# Minibinder design review: a Marinobacter tetratricopeptide repeat protein

## The starting design

The target was a tetratricopeptide repeat protein from Marinobacter, possibly a single domain of it.

Target sequence: MQTNPELAKSFAREGQLALEQGRKNAAVEAWQKAVELDPGNAVVVNNLALVMKDQHRFAEAAKLLEAGISGSPDVAELHYNLAVIAELYLLELDKALTHYNRYRALTEEDNKLVTGWIADLERRLQ

Starting binder, 92 residues: SEEEEEELEELEQIVKRFFEKLLEDLEDSEEDDDSIRAIAIRELYRFAVLLAHDGFDPKDVVELIIEEMKENGFEEEYIEEFEEKARAFFKQ

Structure prediction before any mutation:
């Protein structure tokens, strides 16, 4: 009998294979099942959100990333992708600033582009 | 190609939405017109860099922003300022 963690891993692999084969809808379907079984899998959350973004499902991608952050708050890539979607596609600039700041704190690298984006958003939101 | 045309149409919509939001926000400002245009140019440059980082072709990004600046009545001096700064950055 396959346990929920093993079944979630199976759907995650199925989604990755489907994506590599160019079957985006099949990848989304498999990854949605994987997230239902293991909502804390940041890799699957991130991959699913990026495919949703490519499909112009921006609000859904953002909600998925927010849920993933609740389970994995220290995964920098989730914050980066949420910030970009919020800024470019949803025009939610305060949310974008929050998550760019979190991304910068988590990466510890001096990312001059992100630092510049934060500074510009702070000026605009003042 | 069809894929290239779809990407350009998507980019055009993103740029138009950004312009509408930016100008709406700046129209509510108490700044004078020259200050508003200077602020807008700074924001448009940042926006161009973000779009390129998100995967759009920098040439297409710059050209579409310039066209939108013209449609919104920006004077040539400000359009040239934006273009010079953006193209210099993307050459690096």
């Amino acid at each position: 009998m396959q346990t929920n963690p093993e079944l979630a891993k199976s759907f995650a692999r199925e989604g990755q294979l489907a994506l590599e084969q160019g079957r985006k809808n099949a990848a989304v379907e498999a990854w949605q099942k994987a997230v239902e079984l293991d909502p804390g899998n940041a890799v699957v959350v991130n991959n699913l959100a990026l495919v949703m973004k490519d499909q112009h499902r921006f609000a859904e991608a953002a909600k998925l990333l927010e849920a993933g952050i609740s389970g994995s708050p220290d995964v920098a890539e989730l914050h980066y992708n949420l910030a970009v979607i919020a800024e470019l596609y949803l025009l939610e600039l305060d949310k974008a600033l929050t998550h760019y700041n979190r991304y910068r704190a988590l990466t510890e690298e001096d990312n001059k582009l992100v630092t510049g984006w934060i500074a510009d958003l702070e000026r605009r939101l003042q | 190609s069809e894929e290239e045309e779809e990407e350009l149409e998507e980019l055009e919509q993103i740029v138009k939405r950004f312009f509408e939001k930016l100008l709406e926000d700046l129209e509510d400002s108490e700044e004078d017109d020259d200050s508003i245009r200077a602020i807008a140019i700074r924001e448009l440059y940042r926006f161009a860099v973000l779009l390129a980082h998100d995967g759009f072709d920098p040439k297409d990004v710059v050209e579409l922003i310039i066209e939108e600046m013209k449609e919104n009545g920006f004077e040539e001096e400000y359009i040239e300022e934006f273009e010079e700064k953006a193209r210099a950055f993307f050459k690096q």

All structures and binding outcomes here were computed by prediction, and none was measured.

The binder met the target through two helices. On helix 1, E10, I14 and R17 touched the target's H56, Y89 and L91, while D25 paired with target R124. On helix 2, F47, L50 and L51 gathered around target L88, and H53 hydrogen-bonded to target Y80. The binder's E43, R46 and D54 formed salt bridges with the target's R124, E87 and K53, respectively. Each trial altered the working design, meaning the best one so far.

## Helix 2 charges and helix 3

In trial 1, R46->K was predicted to give a better binder than the starting design. The arginine had paired with target E87 and rested on W117 and D120, but lay near the target's positive R124. Lysine kept those contacts, added a salt bridge to D120 and avoided R124, although binder E43 now sat near the like-charged D120. The shorter cation probably fitted between the target's acids with less repulsion. This became the working design.

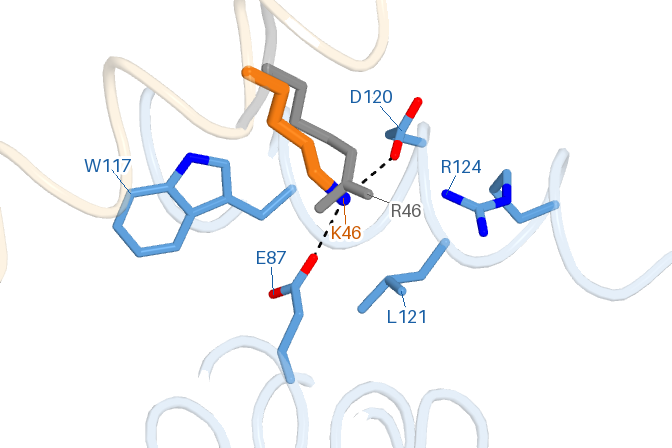
R46->K beside target E87, W117, D120 and R124, with the old side chain gray, the new one orange and target residues blue. Here and below, any dashes link polar atoms that lie close in one sampled model; the discussion ignores those that don't recur across predictions.

In trial 2, grafting E43->Q onto the working design loosened its predicted grip. Glutamine removed the repulsion with target D120 and hydrogen-bonded to both D120 and R124, but gave up the salt bridge to R124. That charge pair was apparently worth more than the relief, so E43 stayed.

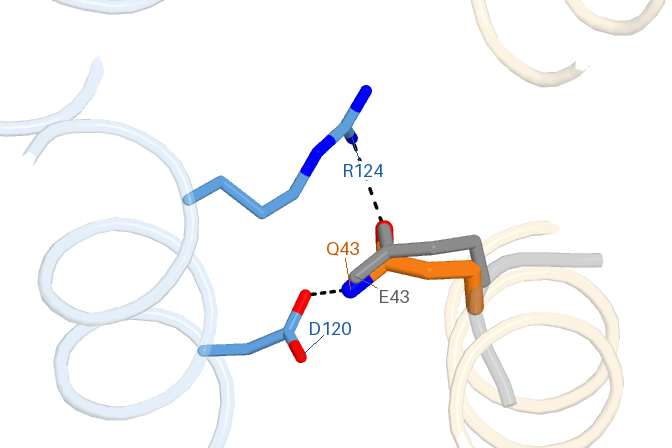
E43->Q beside target D120 and R124.

With V62->I in place in trial 3, the modelled target was engaged about as well as by the working design. Neither side chain at this helix 3 position made lasting contact with the target, and the change was not kept.

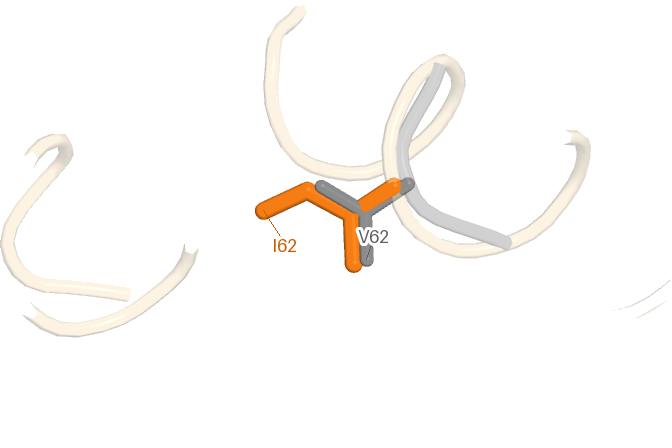
V62->I, with no target residue near enough to draw.

## The hydrophobic face of helix 2

Trial 4 combined I39->K, L50->W and L51->I, which were expected to weaken the complex greatly. Binder L50 had rested against target E87, L88 and W117, and L51 against L88, while I39 had no lasting contact. The variant could not be placed reliably. Tryptophan may have been too bulky, or branched isoleucine awkward in the helix, but the causes could not be separated. All three were dropped.

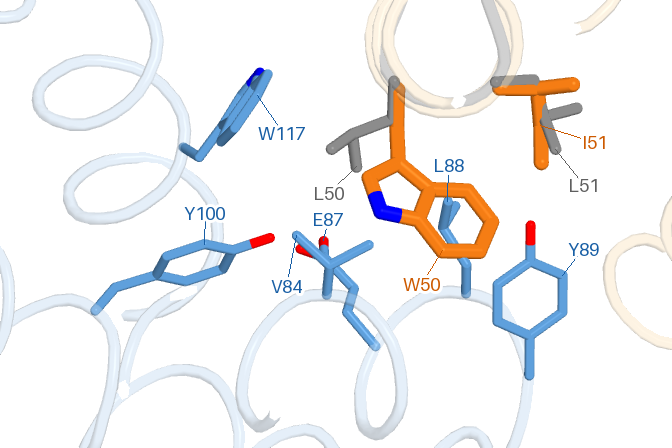
L50->W and L51->I, overlaid on the earlier pose, near target V84, L88, Y89 and W117.

Trial 5 paired F47->L with L50->F and, by prediction, came out far ahead of the working design. Binder position 47 lost its contact with target L88. F50 kept L88 and W117, exchanged E87 for V84, and made a backbone hydrogen bond to target Y89.

The pose shifted, bringing binder E7, F18 and K21 against target H56, L88 and L93, respectively. Binder K46 lost target D120, and R42 no longer rested on target R123. Moving the aromatic ring one helical turn plausibly filled the hydrophobic patch better, though neither change was tried alone. Both were carried forward.

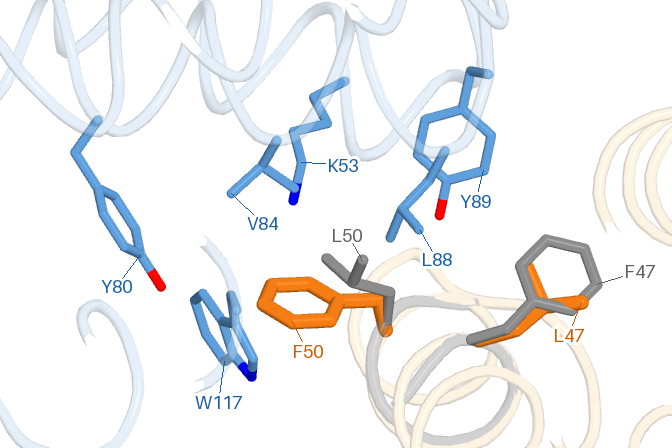
L50->F and F47->L, with the old binder overlaid on the new pose, near target V84, L88, Y89 and W117.

## Helix 1, the loops and neighboring helices

In trial 6, F18->M, L22->Q and E31->D together seemed to diminish predicted affinity sharply. The original residues had leaned on target L88, R124 and R123, respectively, and no dependable pose emerged without them. Losing an aromatic ring and making a leucine polar may have eroded helix 1's nonpolar face. The set was discarded.

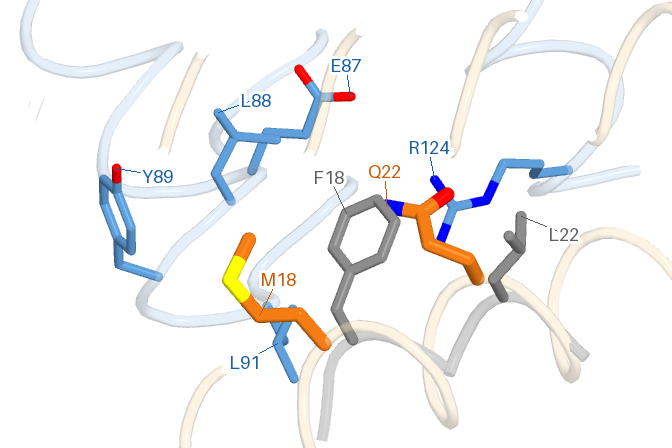
F18->M and L22->Q, overlaid on the earlier pose, near target L88, L91 and R124.

Against the working design, trial 7's I14->V, E31->Y and K46->W were predicted to leave a far poorer binder, with no clear placement. Binder I14 had touched target Y89, and E31 target R123. K46 had paired with target E87, hydrogen-bonded to Y100 and lain against W117. Tryptophan could not supply that charge, making it a plausible but unproven cause. None was kept.

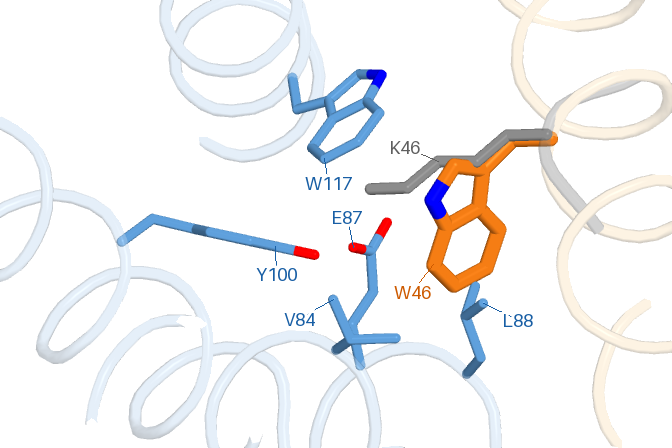
K46->W, overlaid on the earlier pose, near target E87, Y100 and W117.

In trial 8, adding R17->T, E30->D and E31->I greatly loosened the modelled grip and left the pose uncertain. Binder R17 had hydrogen-bonded to the backbone of target Y89 and rested on L91, a reach threonine probably could not match. In the binder's loop, E31 had touched target R123, while E30 had no regular partner. The working design stood.

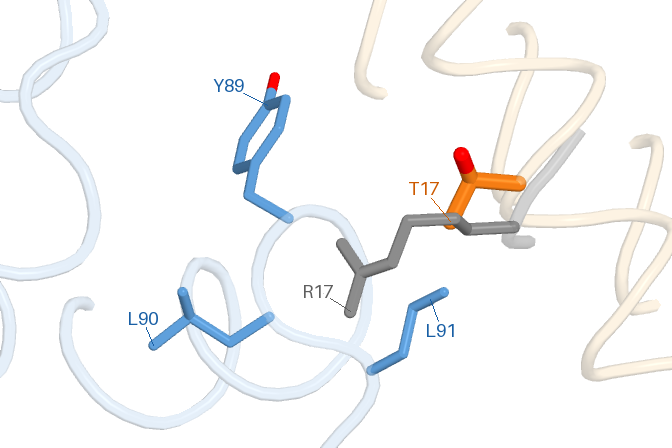
R17->T near target Y89, L90 and L91.

With I14->V, K46->R and F56->Y in trial 9, the target was predicted to be engaged far less well. V14 still touched target Y89. R46 kept target E87 and W117, but lost the hydrogen bond to Y100 and again approached R124. Binder Y56 left target H56 and only grazed Y89.

The pose moved, breaking the contacts of binder E7 with target H56, R17 with the target Y89 backbone, and F50 with target V84. The result agreed with trial 1's preference for lysine, though the other changes may have contributed. The set was dropped.

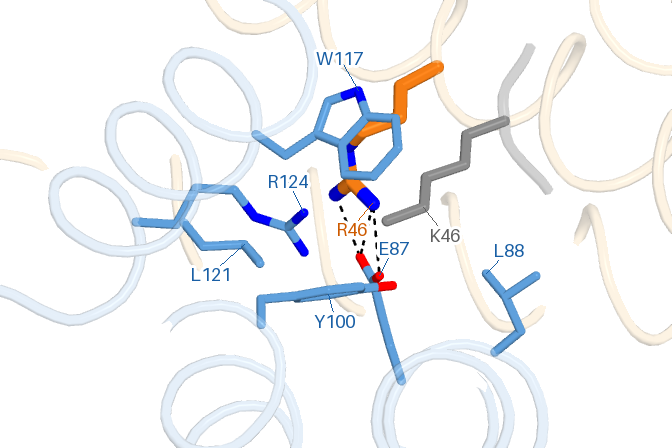
K46->R near target E87, Y100, W117 and R124.

Trial 10's K59->E and E81->D were expected to weaken the complex severely, and yielded no trustworthy pose. These positions, on binder helices 3 and 4, had made no lasting target contact, so the contacts did not explain the loss. Neither change was retained.

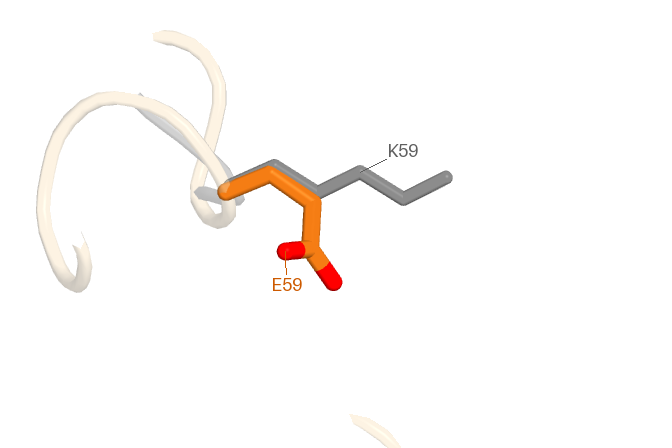
K59->E, overlaid on the earlier pose, with no target residue near enough to draw.

## The rim around target L93, R123 and Y89

Trial 11 introduced K21->R and I39->L, and the prediction put it far behind the working design. Binder K21 had lain against target L93, and I39 against target R123. Both changes preserved chemical character, yet the variant found no reliable pose, leaving the cause unclear. Both were set aside.

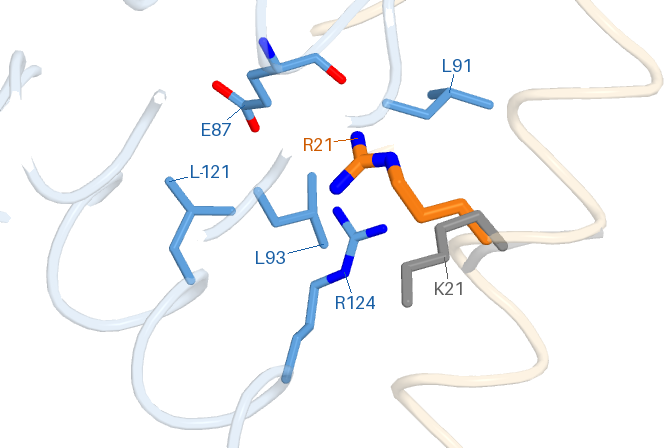
K21->R, overlaid on the earlier pose, near target L91, L93 and R124.

In trial 12, D25->H, L51->E and G55->F appeared to cut computed affinity steeply, with no convincing pose. The changes removed binder D25's salt bridge to target R124, put a charge where L51 had met target Y89, and enlarged a loop glycine that skimmed target D54 and H56. Any of these could have hurt, and none was adopted.

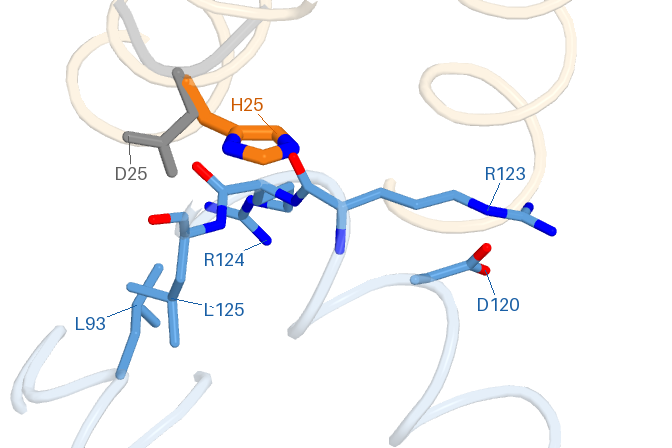
D25->H, overlaid on the earlier pose, near target D120, R123 and R124.

Against the working design, trial 13's E27->D, Y45->G and L51->M were predicted to make a better binder. Binder positions 27 and 45 had no lasting target contact before or after, and M51 rested on target Y89 as leucine had. Binder F18 and K21 both gained contact with target L91, while F50 lost its backbone hydrogen bond to Y89. Flexible methionine may have let the helices settle differently, but no change could be credited individually. All three entered the working design.

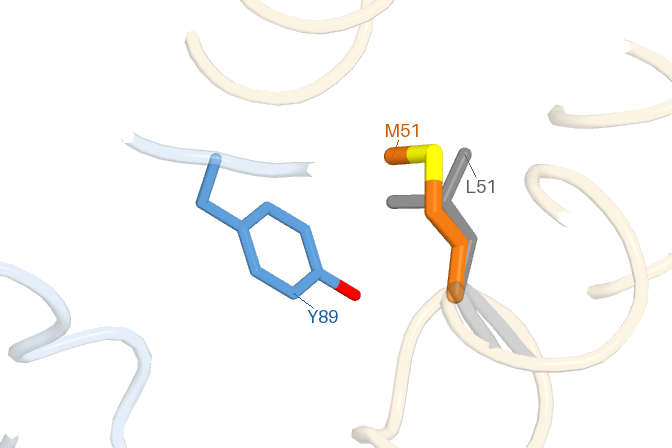
L51->M beside target Y89.

In trial 14, grafting on E31->L, I39->L and Y78->F left the predicted grip about the same. L31 still touched target R123. L39 kept target R123 and R124 but lost D120, and binder position 78 stayed off the interface. Tolerance of L39 here cast suspicion on K21->R in trial 11, although the backgrounds differed. The changes were not kept.

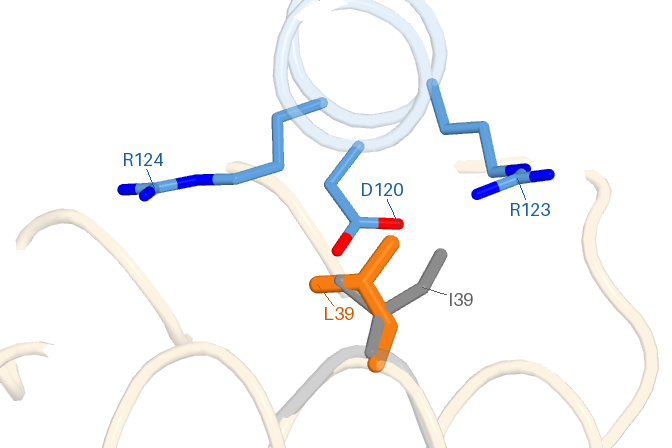
I39->L near target D120, R123 and R124.

With E31->L alone in trial 15, modelled engagement roughly matched the working design. Leucine leaned on target R123 as glutamate had, while binder E43 stopped resting against target R124. The loop contact apparently needed no negative charge. E31 was retained.

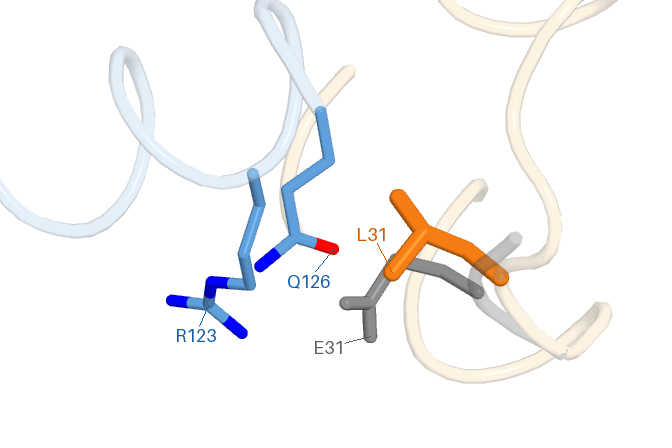
E31->L beside target R123 and Q126.

Trial 16's K21->R, D28->K and H53->Q were expected to weaken the complex greatly. R21 kept target L91 and L93 and hydrogen-bonded to the E87 backbone, but came near the positive R124. Q53 gained a hydrogen bond to target Y80, while binder position 28 remained out of contact.

The pose shifted. Binder R42 and V49 came to rest on target D120 and W117, but binder F18, M51 and D54 lost their packing against target L91, Y89 and K53, respectively. The new contacts apparently did not compensate. K21->R again fell under suspicion without being isolated, and the set was dropped.

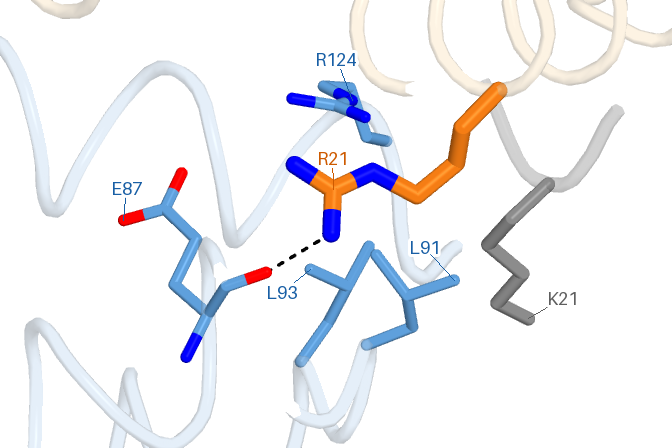
K21->R near target E87, L91, L93 and R124.

## The resulting complex

The best design was that of trial 13, carrying E27->D, Y45->G, R46->K, F47->L, L50->F and L51->M. It was predicted to bind far better than the start, with a confidently modelled interface.

Final binder: SEEEEEELEELEQIVKRFFEKLLEDLDDSEEDDDSIRAIAIRELGKLAVFMAHDGFDPKDVVELIIEEMKENGFEEEYIEEFEEKARAFFKQ

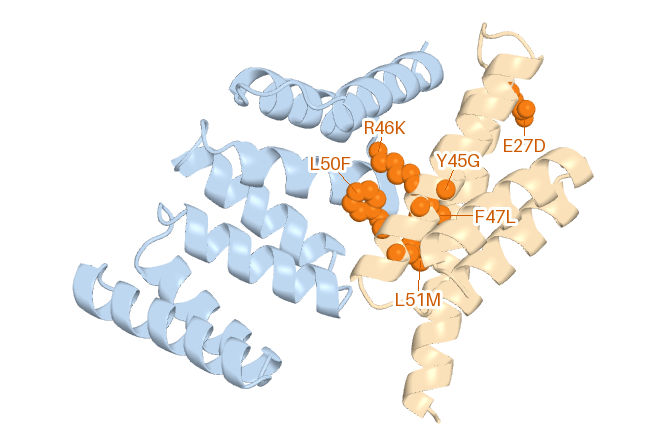
The whole final complex, with the target pale blue, the binder pale orange and side chains differing from the start as orange spheres.

## What this target wants

The predictions favored a hydrophobic center: binder F50, introduced together with L47, against target V84, L88 and W117. Nonpolar I14 and M51 met target Y89, and F18 met target L88 and L91.

Around that center, the best-supported preferences were lysine at binder 46, facing target E87, and glutamate at 43, facing target R124. The favored design also kept binder D25 paired with target R124, R42 with D120, and D54 with K53. The long side chains of binder R17 and K21 covered target L91, while E10 and F56 met target H56. Binder positions 31, 39, 62 and 78 tolerated L, L, I and F, respectively, without predicted gain.

The predictions argued against arginine at binder 46 and against neutralizing E43. Evidence from combined changes also discouraged arginine at 21, tryptophan at 46 or 50, a charge at 51, and shortening R17. Extra hydrogen bonds did not reliably help when a salt bridge or hydrophobic packing was lost.